The surface this nanobody covers is almost entirely helical, a mix of nonpolar, polar and charged side chains on a B12-binding domain-containing protein from Desulfosporinus. Nothing here comes from an experiment: the structures and all effects on binding are computed predictions.

Target: MSNYYEEISQNVITGQLDRVTQLTQQAIDAGNDPVEIINQGLILGMSVVGARFKSGQMFVPEVLMSARSMTAGMDMVKPLILSEDIPS

Starting nanobody: QVQLVETGGGLVQAGGSLRLSCAASGNISSIDFLGWFRQAPGKQRELVAAIVSFGITLYADSVKGRFTISRDNTKGSVYLQMNSLKPEDTAVYYCAADDSRTTPSAGLYWGRGTQVTVSS

Structure prediction before any mutation:
Amino acid sequence: MSNYYEEISQNVITGQLDRVTQLTQQAIDAGNDPVEIINQGLILGMSVVGARFKSGQMFVPEVLMSARSMTAGMDMVKPLILSEDIPS
Amino acid sequence: QVQLVETGGGLVQAGGSLRLSCAASGNISSIDFLGWFRQAPGKQRELVAAIVSFGITLYADSVKGRFTISRDNTKGSVYLQMNSLKPEDTAVYYCAADDSRTTPSAGLYWGRGTQVTVSS
Repeated sequence: MSNYYEEISQNVITGQLDRVTQLTQQAIDAGNDPVEIINQGLILGMSVVGARFKSGQMFVPEVLMSARSMTAGMDMVKPLILSEDIPS
Repeated sequence: QVQLVETGGGLVQAGGSLRLSCAASGNISSIDFLGWFRQAPGKQRELVAAIVSFGITLYADSVKGRFTISRDNTKGSVYLQMNSLKPEDTAVYYCAADDSRTTPSAGLYWGRGTQVTVSS
């Protein structure tokens, strides 16, 4: 797996919005597949957040920052998918 | 600005089901987090279930497998289907939303709550 995906994931988990946007842009610029950036970076990070919330290791304020961070990255990548292919 | 109204609460016997609804008005397309909290008497408010952006769902462990959060794309409403209810689920249930992109410094927007009472 690319170093970008792990770093994106970790920064979603820690709620580092500016880092997520920076890393997401770098992954895009390096030619990574937008679908993989979403699935292996952004969504994967948020799935870890969900598990930690379930186990009581994260609380609502941290979950909100993680959600905001993931959304910021998604907003950068989603247009690339739509501009390449907009099936149905 | 988001306005939230909960409905669907009531009294139900243990093992029963209820479906809570949350009607959201305003610009809900920018919402990062939309979910259900509950507060039992004398306890802190806790998150029960949420939809974050792009359809990702979160559940508290105490309700996973019994509760399902969903969204009606045509009405802009959020639902909490509560099955196999237990007396421990008795609480006021609140709908809450985070709209950080419209009001970045604001906390959660809260509804007024709906009472759920599960008799043993």

Residues are numbered sequentially along each chain, not by an antibody scheme. Each step makes substitutions in the running best, initially the starting nanobody, and is judged against it.

Q: To begin simply, what does F54Y+A106I do to affinity for the target?

A: It raises predicted affinity greatly, and this becomes the running best. The starting nanobody cannot be placed reliably on the target. Now Y54 in CDR2 lies against target M74 and K78 and hydrogen-bonds to D75, while I106 in CDR3 meets target M65. Tyrosine plausibly suits this spot by offering a ring to the long side chains and a hydroxyl to the acid, though either substitution may contribute.

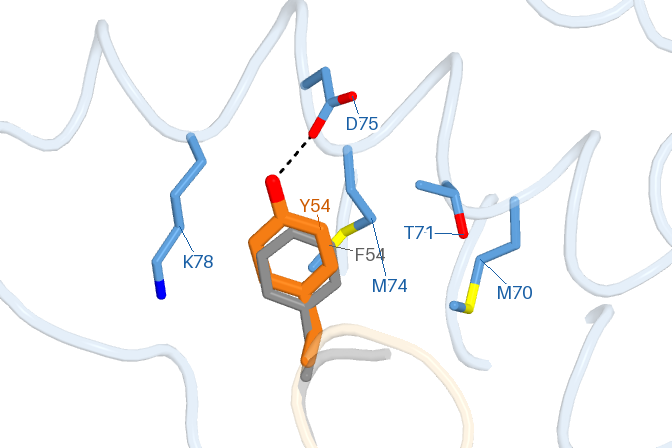
F54Y near target M70, T71, M74, D75 and K78, with the old side chain gray, the new one orange and target residues blue. Only one of the repeated predictions is pictured each time, with dashes for its possible hydrogen bonds; the text counts only contacts that most of the models share.

Q: Would you expect Y54F+S100D to help this binder engage the target?

A: No, it is predicted to hinder engagement severely. Phenylalanine lacks the hydroxyl for bonding to target D75, and aspartate replaces a CDR3 serine resting on target R68. No dependable binding position remains, perhaps for want of that hydroxyl, and neither substitution is kept.

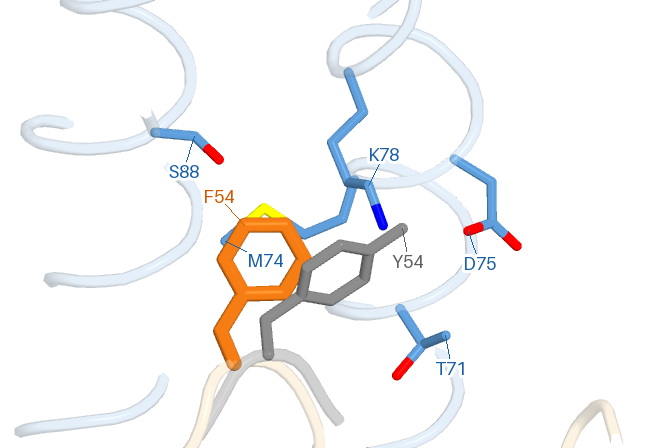
Y54F beside target T71, M74, D75, K78 and S88.

Q: Tighter or looser binding after V52M+G55E?

A: Looser, as modelled, so the running best stands. In CDR2, M52 touches target M46 and A67 just as valine does, and position 55 has no lasting contact either way. Elsewhere, binder L58 leaves target M46 and binder K64 leaves target K54, suggesting that the added bulk disturbs the fit.

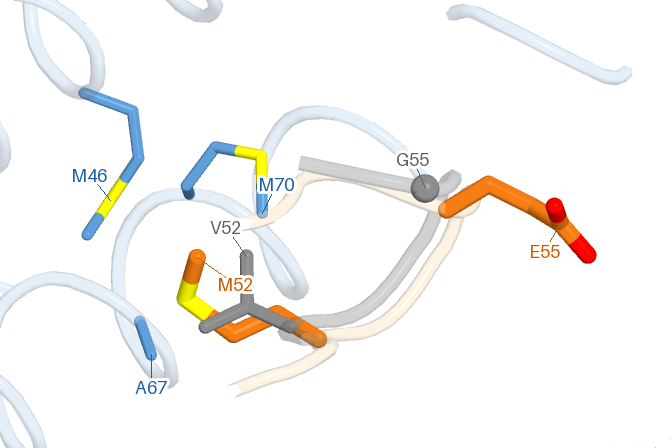
V52M+G55E with target M46, A67 and M70.

Q: What does D32I+P104D do to affinity?

A: It raises computed affinity, and both substitutions are kept. In CDR1, D32 touches only target T71, whereas I32 also reaches A67 and R68. In CDR3, D104 gives up proline's faint contact with target R68. Binder L58 and I106 lose target G50 and M65 respectively, but isoleucine's broader nonpolar contact may outweigh that.

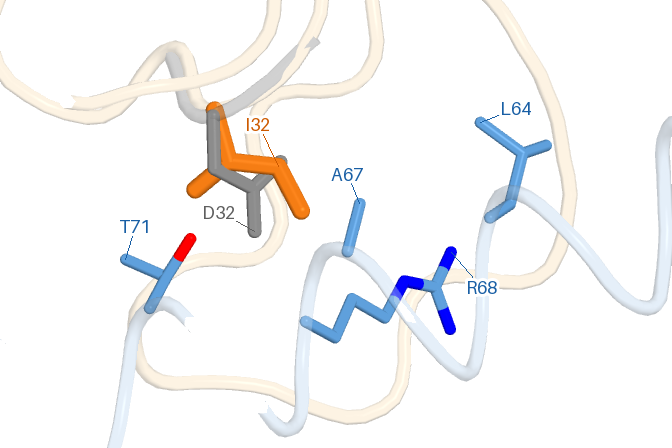
D32I among target L64, A67, R68 and T71.

Q: Should Y59F+R101D help the binder engage?

A: No, it is expected to hinder engagement and is dropped. Position 59 in CDR2 grazes target F53 and K54 with either ring. In CDR3, R101 lies on target T71 and forms a salt bridge with D75, while D101 merely brushes R68. Other contacts come and go, but the charge reversal seems the likelier cost.

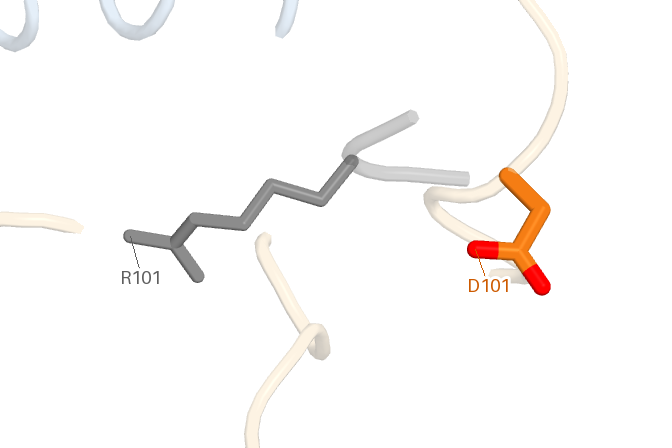
R101D, with the old binder laid onto the new pose and no target residue near enough to draw.

Q: Is binding tighter or looser after L58N+D98S?

A: Much looser, by prediction, so both are discarded. In CDR2, N58 meets target F53 instead of M46. In CDR3, S98 keeps target L64 but loses aspartate's salt bridge to R68. The binder shifts, and its framework residues F37 and L47 leave target V60. Losing a nonpolar contact and a charge pair together may unseat it.

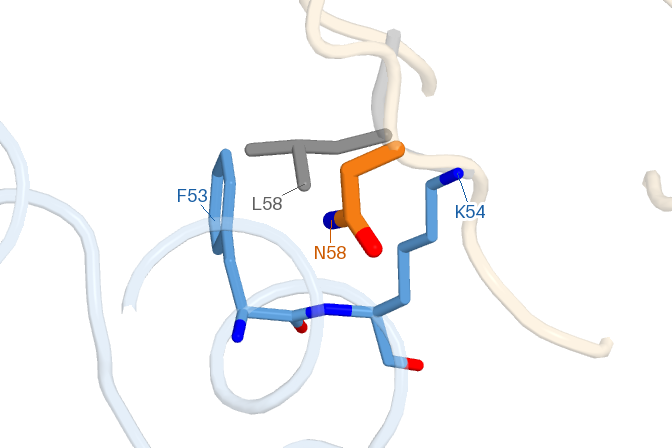
L58N near target F53 and K54, with the old binder laid onto the new pose.

Q: What happens to affinity with Y54N+D98Y?

A: Predicted affinity falls sharply, leaving the running best unchanged. The substitutions remove both the ring against target M74 and K78 and the charge paired with target R68. The variant has no trustworthy placement, so its new contacts cannot be read.

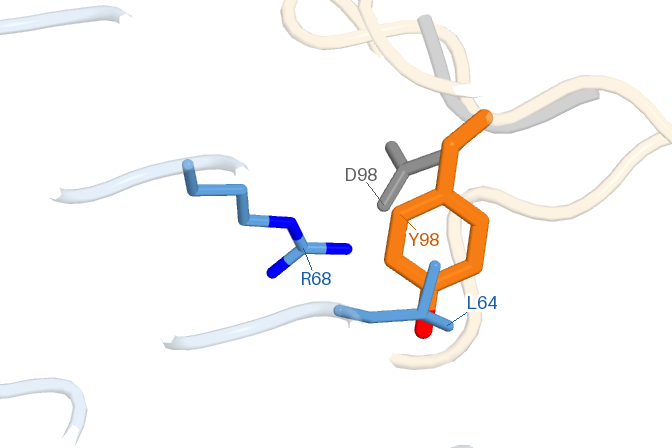
D98Y by target L64 and R68, with the variant laid onto the earlier design's pose.

Q: Would you expect I32W+D98L to aid engagement?

A: No, modelled engagement suffers badly, and the pair is set aside. W32 retains target A67 and R68 but loses T71. L98 still touches target L64 but cannot form the salt bridge to R68, and binder D61 loses its bridge to target K54. Nonpolar bulk apparently does not make up for these charge pairs.

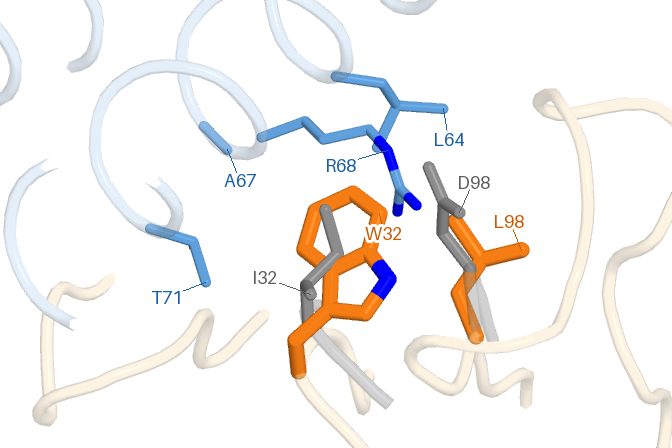
I32W+D98L with target L64, A67, R68 and T71.

Q: Tighter or looser with S53D+D98Y?

A: Looser in the prediction, so neither stays. In CDR2, D53 preserves serine's hydrogen bond to target T71 but not its close packing. Y98 lies against target L64 and R68 without a salt bridge, and binder Y54 slips off target K78. Simply touching the arginine may be worth less than pairing with its charge.

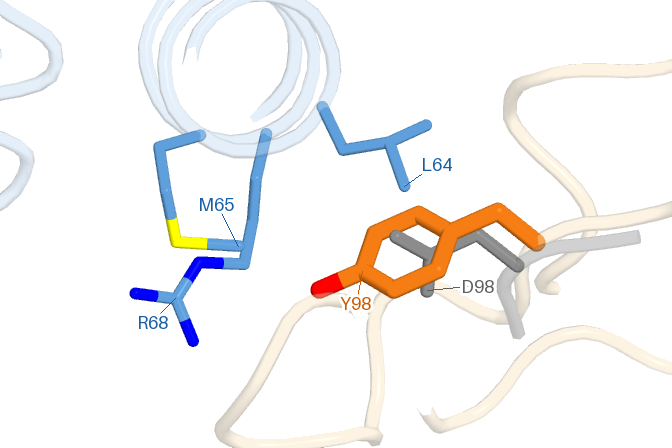
D98Y alongside target L64, M65 and R68.

Q: How does F33I+Y54S affect affinity?

A: It greatly reduces computed affinity and is not kept. In the running best, F33 in CDR1 covers target L64, and Y54 spans target M74, D75 and K78. With both rings replaced by smaller side chains, no reliable pose emerges, and their shares in the loss cannot be separated.

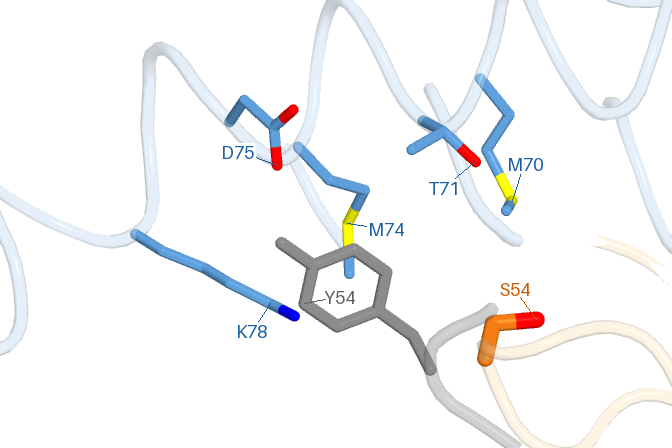
Y54S near target M70, T71, M74, D75 and K78.

Q: Is Y54G+S100D likely to help engagement?

A: No, it is predicted to hinder it, and the running best holds. G54 only skims target I43 and M74, losing D75 and K78. D100 stays on target R68 and adds a salt bridge, while binder T103 gains target L17 and M65. These gains seem too small to repay the missing tyrosine and other lost CDR2 contacts.

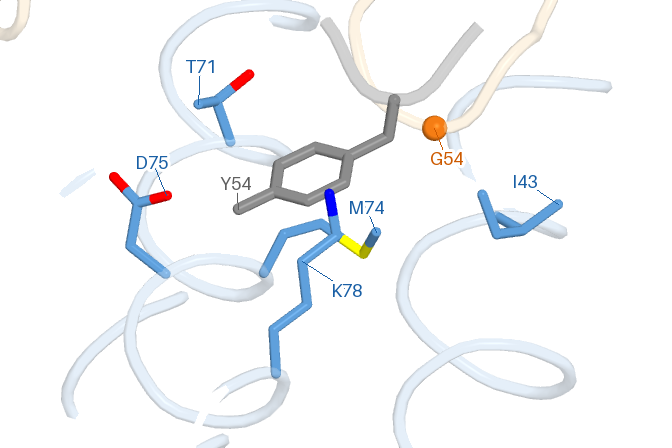
Y54G with target I43, T71, M74, D75 and K78.

Q: Does D98V+R101N tighten or loosen binding?

A: It loosens predicted binding considerably and is discarded. V98 keeps target L64 but loses the bridge to R68. N101 gives up target T71 and the bridge to D75 for a glancing contact with R68. The likely lesson is that these target charges need opposite partners.

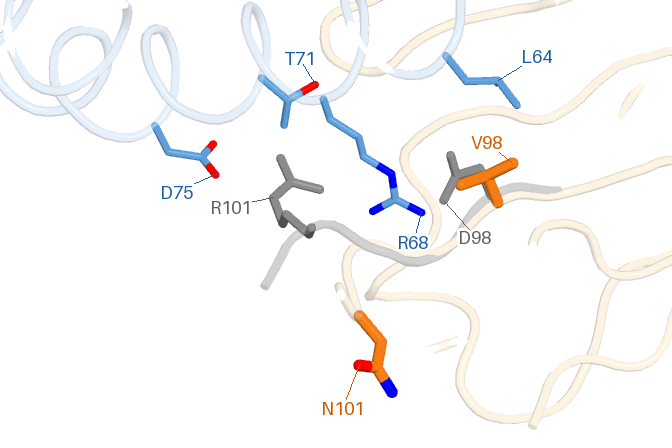
D98V+R101N beside target L64, R68, T71 and D75.

Q: What does Y54W+S100Y do to affinity?

A: It cuts modelled affinity steeply, so neither is kept. W54 holds target M74 but loses K78 and the hydrogen bond to D75. Position 100 leaves target R68 for T71 and D75, hydrogen-bonding to the latter, while binder R101 loses its bridge to that aspartate. The larger rings may displace better pairings.

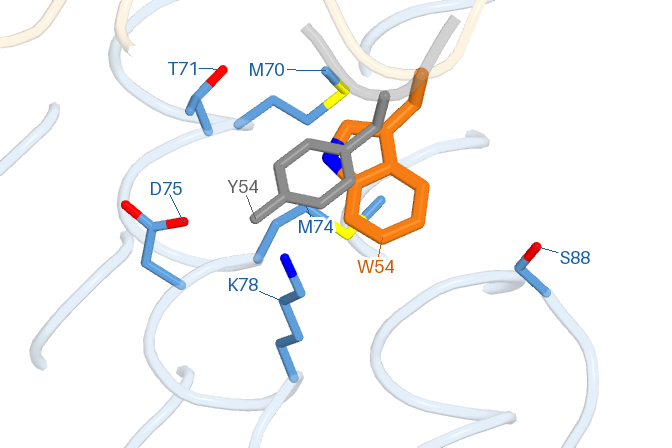
Y54W among target M70, T71, M74, D75, K78 and S88.

Q: Would you expect D99T+S100N to help the binder engage?

A: Yes, it is predicted to help, and this becomes the running best. Position 99 in CDR3 has no persistent contact before or after. N100 rests on target R68 as serine does, with a hydrogen bond now involving the backbone, and binder T103 gains target L17 and M65. The benefit may come from how the loop settles.

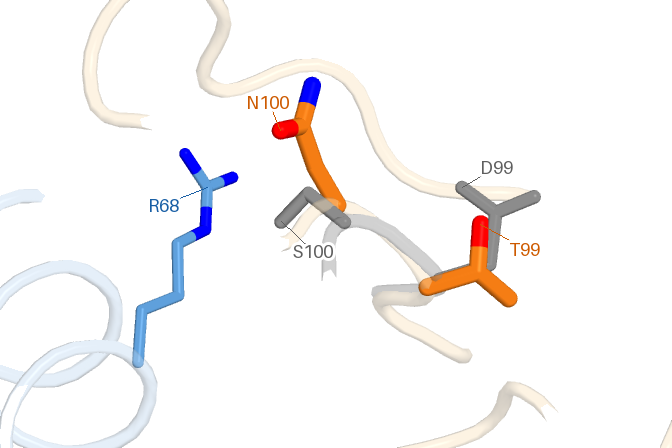
D99T+S100N next to target R68.

Q: Tighter or looser binding after I32D+D98E?

A: Far looser, as computed, so both are dropped. D32 keeps target T71 but loses R68, while E98 preserves both the target L64 contact and the R68 bridge. Binder N100 loses its packing against target R68, and binder T103 leaves target M65. The bridge alone appears insufficient, with lost nonpolar contact or the longer acid possibly to blame.

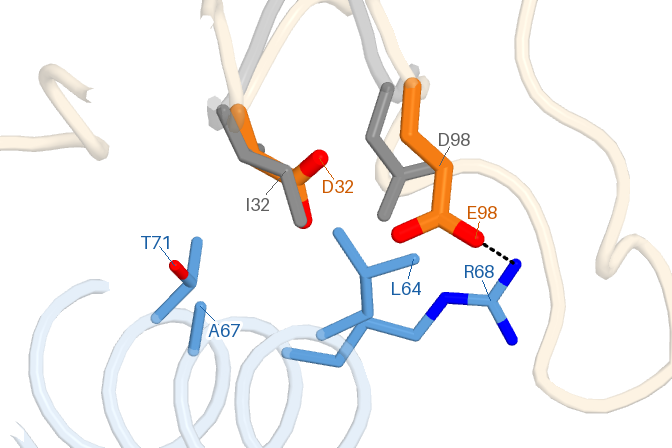
I32D+D98E with target L64, A67, R68 and T71.

Q: What does S105P+G107D mean for affinity?

A: It leaves predicted affinity about the same, and the running best stays. In CDR3, P105 loses serine's backbone hydrogen bond to target R68, which both new residues only graze. Binder D104 gains such a bond and binder I106 replaces D98 against target L64, while binder T103 leaves target L17 and M65. The exchanges seem to cancel.

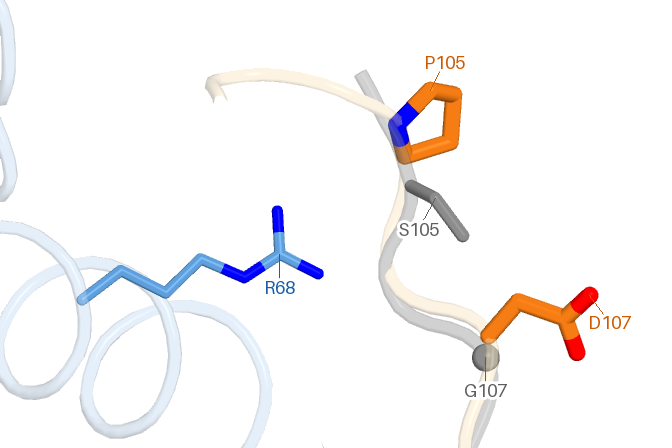
S105P+G107D near target R68.

Q: Should L34M+S105P help engagement?

A: No, modelled engagement seems largely unaffected, and the pair is not adopted. Position 34 in CDR1 makes no sustained target contact with either side chain. P105 again comes with the same CDR3 exchanges, which suggests that proline causes them.

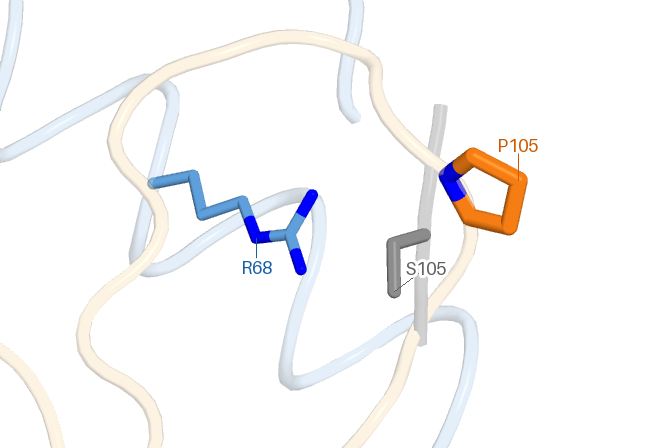
S105P beside target R68.

The overall best design carries D32I+F54Y+D99T+S100N+P104D+A106I. It has a confidently modelled interface and is predicted to bind far better than the start.

Final nanobody: QVQLVETGGGLVQAGGSLRLSCAASGNISSIIFLGWFRQAPGKQRELVAAIVSYGITLYADSVKGRFTISRDNTKGSVYLQMNSLKPEDTAVYYCAADTNRTTDSIGLYWGRGTQVTVSS

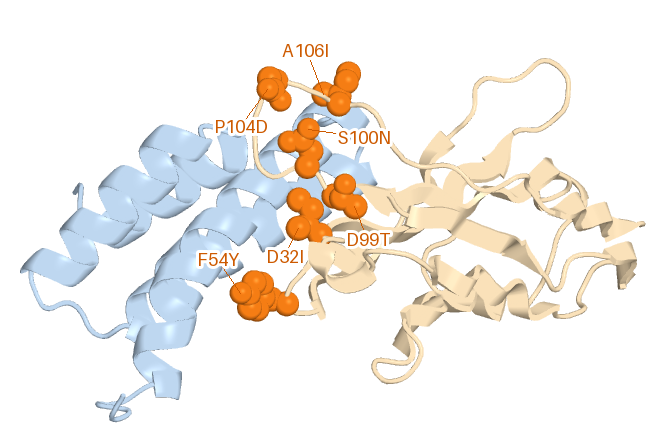
The whole final complex, with the target pale blue, the binder pale orange and side chains that differ from the start as orange spheres.

The predictions favor a binder with tyrosine at 54, lying on target M74 and K78 and bonding to D75. Around target R68, they favor a nonpolar isoleucine at 32, a short acid at 98, and T99 with N100 in a CDR3 that makes backbone hydrogen bonds to the arginine. Nonpolar contacts fill out the interface: binder F33 and L108 on target L64, binder F37 and L47 on target V60, and binder I56 and L58 on target M46. Arginine at 101 also appears preferable to aspartate or asparagine, although its bridge to target D75 is not among the final contacts.

Because substitutions come in pairs, these preferences are inferences. Within that limit, the predictions argue against replacing binder Y54, even with another aromatic residue, against neutralizing or lengthening binder D98, and against putting an acid or a bulky ring at binder position 32.